The site on the mRNA interferase HicA posed a problem of mixed chemistry. Arginines and other polar side chains lay beside nonpolar ones, so a binder had to cover greasy surface while accommodating the charges around it. All structures and effects described here came from computational comparisons of predicted complexes, and none was measured.

Target sequence: MSIDYSKLRSLTARRLISALTQDGFKLEREKGSHRQYIHPEKGRVTISFHHPSDTFPPKTLKSIIQDAAWTEQDLKRLGLLK

Starting 83-residue minibinder: GEEEELIREAEEIIEELRRELENGSDDAKEVVRLLERLKEYSLEELEKVFDEIDRLSKKAGFSREQYNKLLRIYELIIMAATQ

The predicted pose of the binder on its target:
């Protein structure tokens, strides 16, 4: 079962940050437009944006979701997918 | 407990924004008014409120540092709600 990242294009930076926060990631570093979130077991996720309402291309969403180690089930649990 | 500490930290940041925006536009003052009511919102309502906060803050021309404060408040509330 593969995730259709094109259906996630409306997700904003703020919505992704909410999901990272709920899943136990913490902001470790912020520099310019880059924010690095760290989970002790899942690793690092970097998000780059200028405004909390910014959205992302599907390729970028795929990278973020893969770095967060999120499955489709995780996306539903975190409110990113219906 | 931890929830109370997270909310207290959020309230401190809201107070900082209130002082920074005291003489700001009507849009900036509305952002502060929405933030001061954070305890009244469910998690679902919080999303809609922050959509409006994002819109108003963009219109009001918030600095990057002010956007970072908004995001920190949001993170703290999410953390408190998931405890």
């Amino acid at each position: 079962m593969s995730i259709d990242y094109s259906k996630l294009r409306s997700l904003t930076a703020r919505r992704l940050i909410s999901a990272l926060t709920q899943d136990g990631f913490k902001l470790e570093r912020e520099k310019g437009s880059h924010r690095q979130y760290i989970h002790p077991e899942k690793g690092r996720v970097t998000i780059s944006f200028h405004h909390p309402s910014d959205t992302f291309p599907p390729k970028t969403l795929k990278s973020i979701i893969q770095d967060a180690a999120w499955t489709e089930q995780d996306l539903k649990r975190l409110g990113l997918l219906k | 407990g931890e929830e109370e500490e997270l909310i207290r930290e959020a309230e401190e940041i809201i107070e900082e924004l209130r002082r920074e925006l005291e003489n700001g536009s009507d849009d900036a003052k509305e952002v502060v008014r929405l933030l001061e009511r954070l305890k009244e919102y469910s998690l679902e309502e919080l999303e809609k409120v922050f959509d409006e906060i994002d819109r108003l803050s963009k219109k009001a021309g918030f600095s990057r540092e002010q956007y970072n404060k908004l995001l920190r408040i949001y993170e703290l509330i999410i953390m408190a709600a998931t405890q």

The binder met HicA through its third and fourth helices. On helix 3, Glu47, Asp51 and Asp54 formed salt bridges with target Arg14, and Phe50 lay against it. On helix 4, Leu71, Tyr74 and Ile78 covered a surface that included target Arg14, Ile17, Ser18 and Thr21, while Asn68 and Glu75 made polar contacts with the target's strands. Each mutant was built from, and compared with, the best design so far, termed the current lead.

The model's output for phenylalanine in place of Tyr67, on helix 4, was essentially unaltered binding. Removing the hydroxyl cost a hydrogen bond to target His51, but the ring still rested on His51 and Pro52, and binder Arg64 gained a hydrogen bond to the backbone of target Gly32. The hydroxyl appeared dispensable. The mutation was not kept.

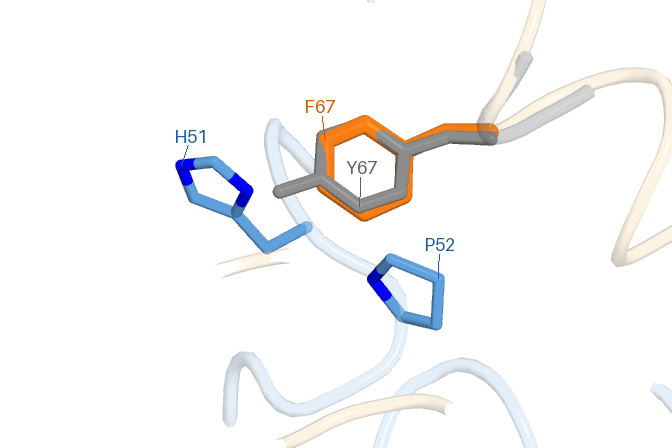
Phenylalanine in place of Tyr67 near target His51 and Pro52, with the old side chain gray, the new one orange and target residues blue. Dashes in these pictures mark polar contacts in a single prediction; the discussion ignores those that don't recur across predictions.

With glycine in place of Ser57, on helix 3, predicted affinity held. The serine had only grazed target His51 and the glycine made no lasting contact, so there was probably little to lose. Binder Asp54 newly touched target Pro52. The current lead was unchanged.

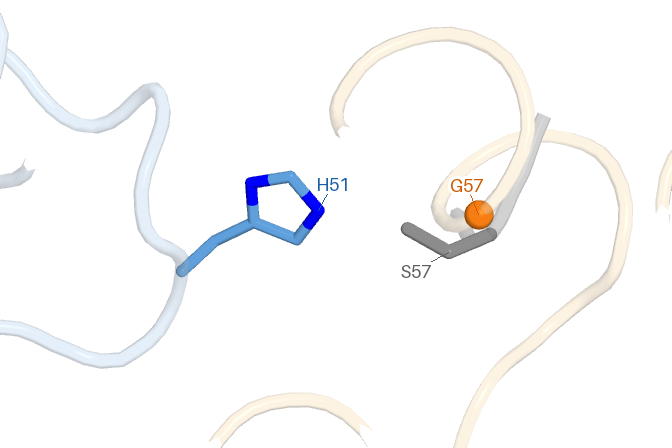
Glycine in place of Ser57, beside target His51.

Predicted binding with tyrosine in place of Glu75 improved. The glutamate had lain against target Ile17, with a salt bridge to Arg35 and a hydrogen bond to Tyr37. The tyrosine instead covered Thr21 and Gln22 on the target helix. Binder Arg64 gained a salt bridge to target Glu30 and Met79 reached target Gln22, although binder Glu47, Leu71 and Tyr74 each gave up an interaction. The ring's packing and these rearrangements may together have outweighed the losses. This mutant became the current lead.

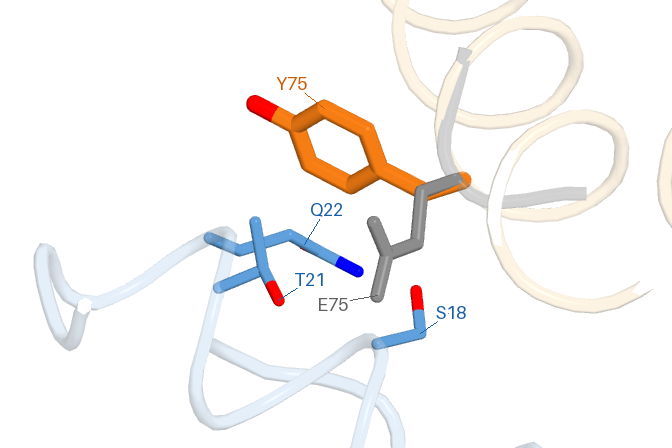
Tyrosine in place of Glu75, with the old binder laid onto the new pose near target Ser18, Thr21 and Gln22.

For leucine in place of Phe50, serine in place of Asp54 and glutamate in place of Leu71, the model indicated severely impaired binding. No reliable complex emerged. Phe50 and Asp54 had both engaged target Arg14, and Leu71 had nestled among target Arg14, Ile17, Phe49 and Pro52. Burying a carboxylate in that largely nonpolar patch was a plausible cost, but the mutations could not be assessed separately. All were discarded.

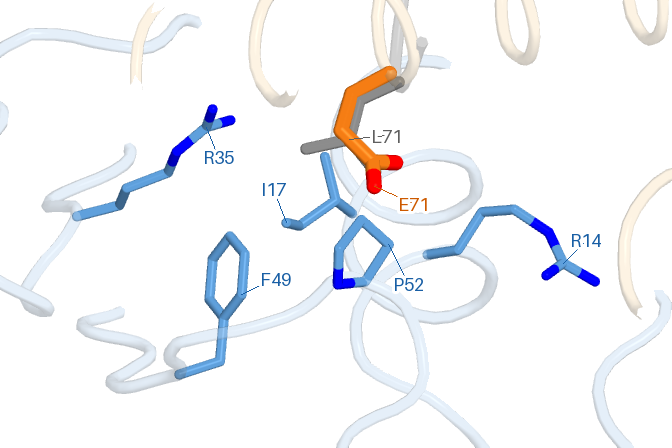
Glutamate in place of Leu71, laid onto the earlier pose among target Arg14, Ile17, Arg35, Phe49 and Pro52.

As a result of glutamine in place of Glu47, glutamate in place of Asp51 and asparagine in place of Met79, predicted affinity fell sharply. Salt bridges from positions 47 and 51 to target Arg14 gave way to glancing contacts, and the shorter, polar Asn79 lost the methionine's hold on target Gln22. Any of these losses could have contributed, and the mutant was dropped.

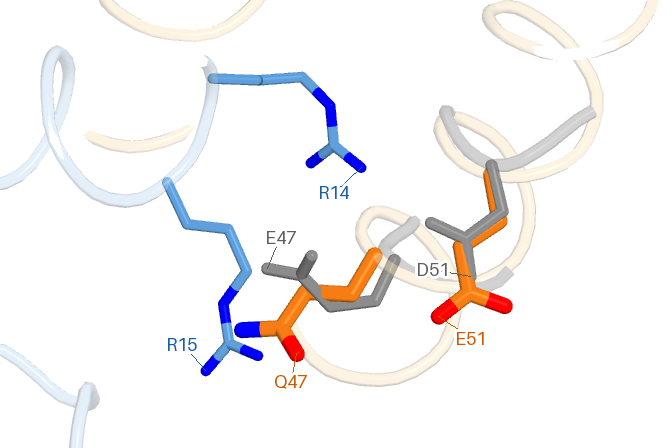
Glutamine in place of Glu47 and glutamate in place of Asp51, near target Arg14 and Arg15.

Modelled binding with aspartate in place of Tyr74 worsened greatly. The tyrosine had covered target Arg14 and Ser18. Aspartate kept contact with Arg14 and formed a salt bridge to it, but left Ser18, while binder Glu47 switched its salt bridge from target Arg14 to Arg15. The new ion pair thus seemed to replace an existing one at the expense of nonpolar bulk. Tyr74 was retained.

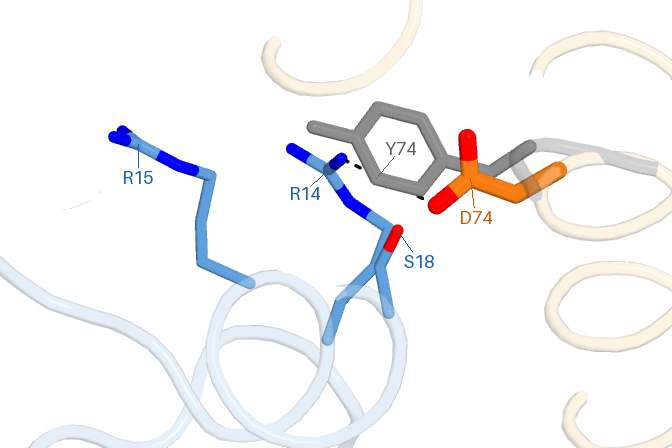
Aspartate in place of Tyr74, with target Arg14, Arg15 and Ser18.

The prediction for glutamine in place of Thr82, at the end of helix 4, was improved binding. Threonine had made no persistent contact, whereas the longer glutamine just reached target Gln22. Its amide may have extended the edge of the interface, although so light a contact explained the gain only in part. The mutation entered the current lead.

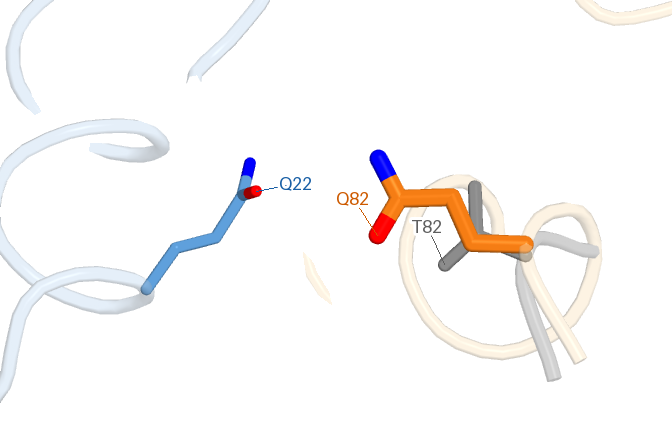
Glutamine in place of Thr82, beside target Gln22.

With valine in place of Leu71, glutamate in place of Tyr74 and histidine in place of Gln82, computed affinity decreased steeply. The model could not place the binder with confidence. Valine shortened the side chain in the target's nonpolar patch, glutamate again put an acid at position 74, and histidine replaced the amide near target Gln22. Lost packing was a likely cause, though no single mutation could be blamed. None was kept.

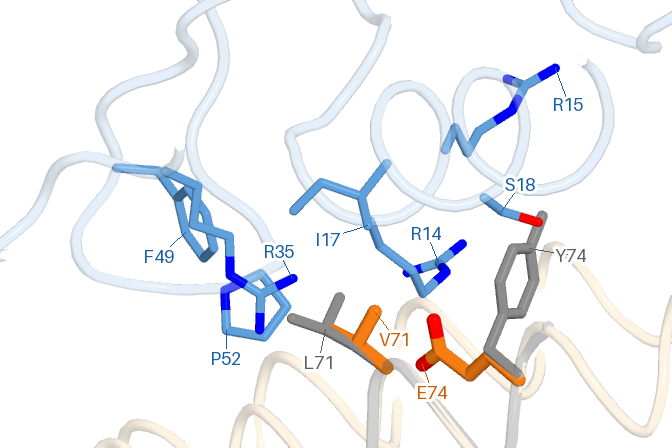
Valine in place of Leu71 and glutamate in place of Tyr74, laid onto the earlier pose near target Arg14, Ile17, Ser18, Phe49 and Pro52.

Predicted binding with arginine in place of Glu5 held. Neither side chain at this helix 1 position engaged HicA, which probably explained why reversing the charge mattered so little. Glu5 stayed.

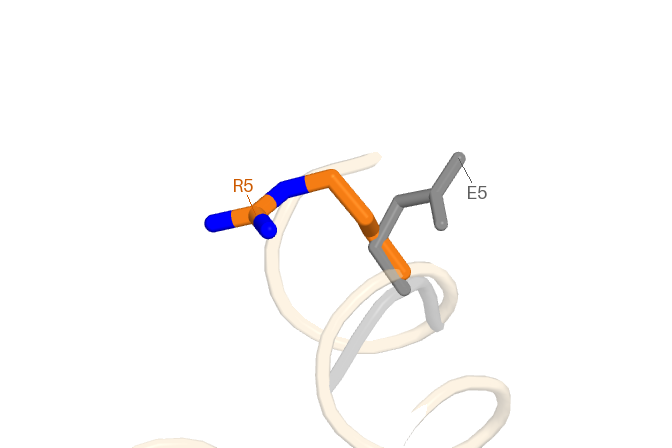
Arginine in place of Glu5, with no target residue close enough to be drawn.

The model's output for lysine in place of Glu47, serine in place of Phe50 and aspartate in place of Leu71 was heavily impaired binding. The binder adopted a different pose. Lys47 lost the salt bridge to target Arg14, and Ser50 offered that arginine a hydrogen bond instead of a ring. Asp71 still touched target Ile17 but left Arg14, Phe49 and Pro52 to bond with Arg35 and Tyr37. The new polar contacts apparently could not compensate for the combined losses, and the mutant was set aside.

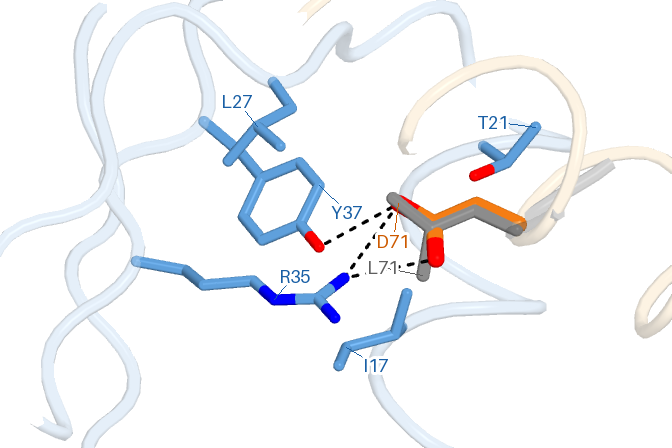
Aspartate in place of Leu71, with the old binder laid onto the new pose near target Ile17, Arg35 and Tyr37.

As a result of glutamate in place of Lys58, methionine in place of Tyr74 and glutamate in place of Tyr75, predicted affinity increased. Position 58 left target His51 and only brushed Ser53. Met74 kept the tyrosine's contacts with target Arg14 and Ser18 and added Ile17, as a flexible nonpolar chain readily could. Glu75, the starting residue, recovered its interactions with target Ile17, Arg35 and Tyr37.

Elsewhere, binder Glu47 and Ile78 reached target Ser18 and Leu71 regained target Arg35, while some peripheral contacts disappeared, including the salt bridge from binder Arg64. Because tyrosine had earlier outperformed glutamate at position 75, the preference there may have depended on neighboring residues. The mutations were carried forward together as the current lead.

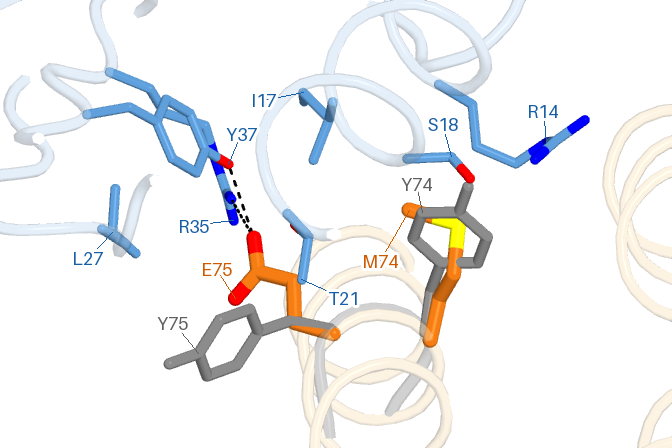
Glutamate in place of Tyr75 and methionine in place of Tyr74, with the old binder laid onto the new pose near target Arg14, Ile17, Ser18, Arg35 and Tyr37.

Modelled binding with lysine in place of Asp54 deteriorated drastically. The aspartate had formed a salt bridge with target Arg14, and without it the mutant found no dependable pose. Losing that pairing while setting a positive charge beside the arginine was the likely cause. Asp54 was retained.

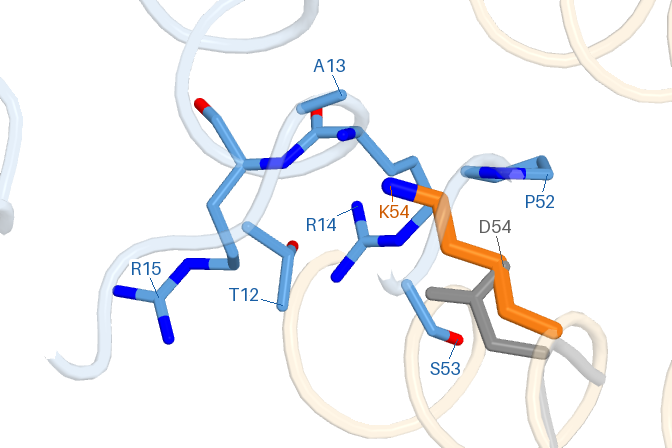
Lysine in place of Asp54, laid onto the earlier pose near target Arg14, Arg15, Pro52 and Ser53.

For glutamine in place of Glu47, the model reported little change in binding. Salt bridges to target Arg14 and Arg15 became hydrogen bonds, the bond to Ser18 persisted, and binder Glu58 gained one to target Ser53. A neutral hydrogen-bonding group therefore seemed sufficient at position 47 in this design. The current lead stood.

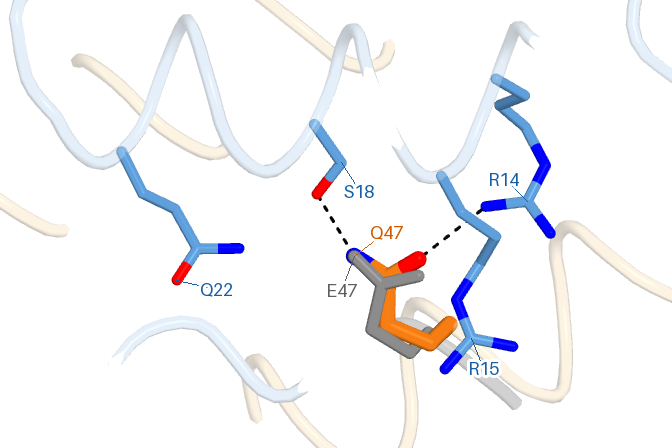
Glutamine in place of Glu47, with target Arg14, Arg15, Ser18 and Gln22.

With glutamine in place of Phe50, serine in place of Glu58 and lysine in place of Ile78, predicted affinity dropped markedly. No credible binding arrangement was obtained. The mutant lacked the ring against target Arg14 and the isoleucine that had covered target Ser18, Thr21 and Gln22. Since Glu58 had made little contact, those nonpolar losses were the likelier causes, although neither was isolated. The mutations were discarded.

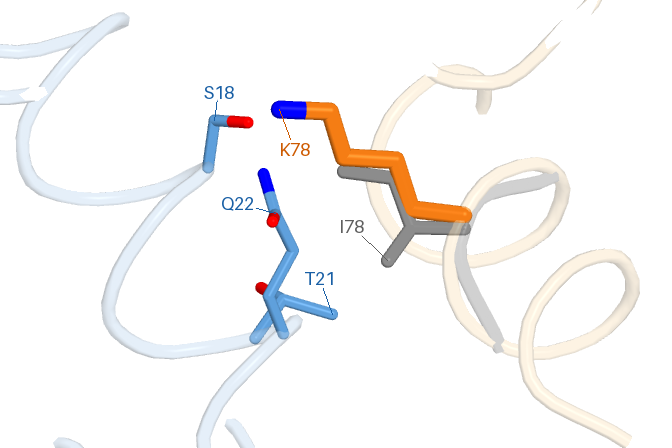
Lysine in place of Ile78, laid onto the earlier pose beside target Ser18, Thr21 and Gln22.

Computed binding with tyrosine in place of Phe50 held steady. The ring still lay against target Arg14, consistent with an aromatic face suiting the arginine's flat guanidinium group. Binder Asp51 added a salt bridge to target Arg15 and Glu75 touched target Thr21, without evident benefit. Phe50 stayed.

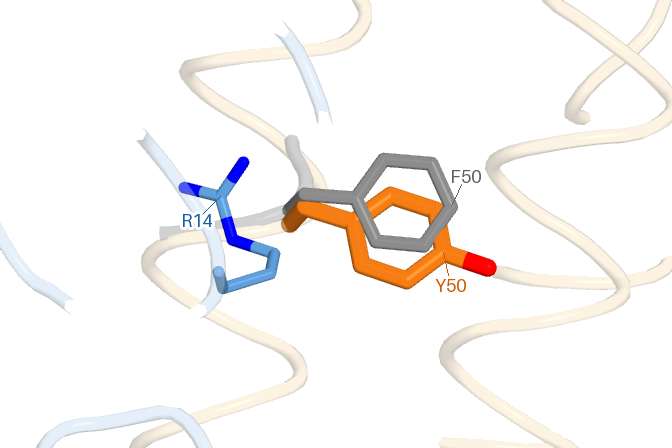
Tyrosine in place of Phe50, beside target Arg14.

The prediction for glutamate in place of Asp51 was essentially unaltered binding. The longer acid only skimmed target Arg14, and binder Glu47 lost its hydrogen bond to target Ser18, so the Asp51 salt bridge appeared expendable. With Gln47 and Glu51 each tolerated alone, their earlier loss alongside Asn79 may have reflected the asparagine, the combination or the different parent design. Asp51 was kept.

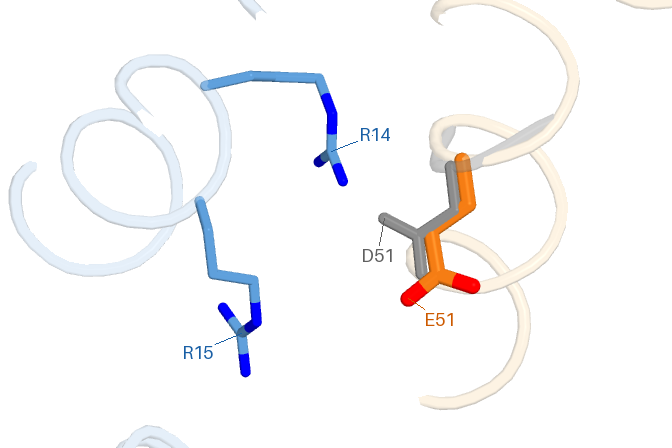
Glutamate in place of Asp51, near target Arg14 and Arg15.

When arginine in place of Glu5 was tested on this lead, predicted affinity again held. The position remained out of contact with HicA, and the mutation was not adopted.

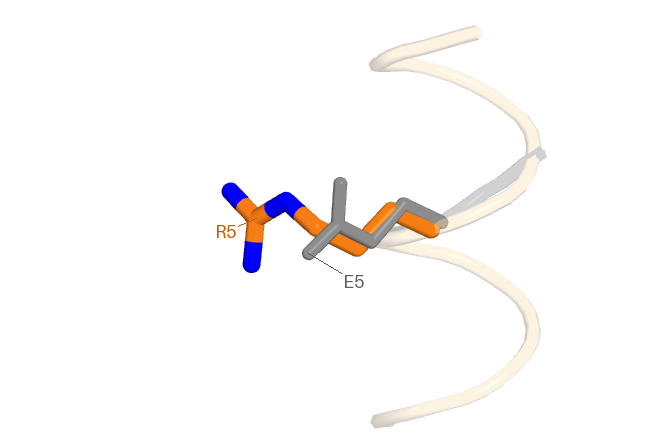
Arginine in place of Glu5, with no target residue within drawing range.

Predicted binding with lysine in place of Glu58 was about the same. The restored lysine rested on target His51, whereas glutamate had been at the fringe of Ser53. Tolerance of either charge suggested that the earlier joint gain came mainly from Met74, Glu75 or their pairing. Glu58 remained.

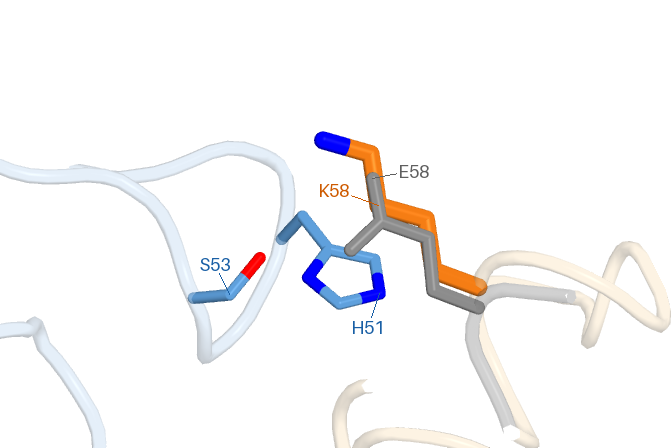
Lysine in place of Glu58, with target His51 and Ser53.

The best design overall carried glutamate in place of Lys58, methionine in place of Tyr74 and glutamine in place of Thr82, with position 75 back at glutamate. It was predicted to bind far better than the starting design, through a confidently modelled interface in which Gln82 hydrogen-bonded to the backbone of target Gln22.

Final sequence: GEEEELIREAEEIIEELRRELENGSDDAKEVVRLLERLKEYSLEELEKVFDEIDRLSEKAGFSREQYNKLLRIMELIIMAAQQ

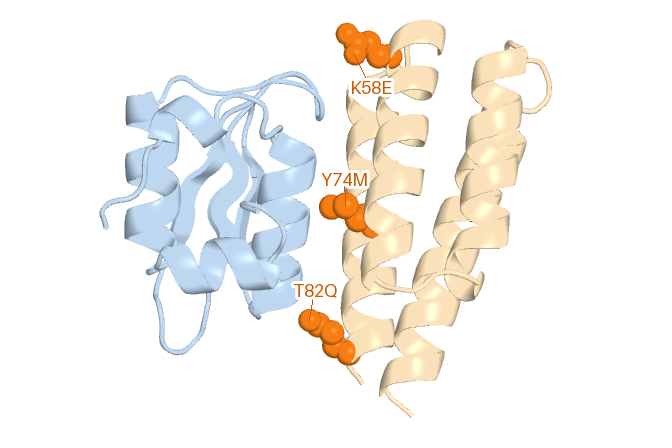
The whole final complex, with the target pale blue, the binder pale orange and side chains that differ from the start as orange spheres.

Overall, the predictions favored surrounding target Arg14 with both acidic and nonpolar binder side chains. They supported aspartate at position 54 and an aromatic ring at 50, while the acids at 47 and 51 individually tolerated conservative changes. Along helix 4, the favored design placed Leu71 in the patch around target Ile17, Phe49 and Pro52, Met74 over target Arg14, Ile17 and Ser18, and Ile78 across target Ser18, Thr21 and Gln22. Its polar border comprised Asn68 bonding to target Glu30 and Arg35, Glu75 to target Arg35 and Tyr37, and Gln82 to target Gln22, although tyrosine had been preferred at 75 in an earlier context.

The clearest predicted liabilities were a positive charge at binder position 54 and a short acid at 74. Smaller or polar replacements at 50, 71, 78 and 79 were also disfavored, but were tested only in combinations. Around these target arginines, the predictions favored preserving nonpolar coverage over trading it for another salt bridge.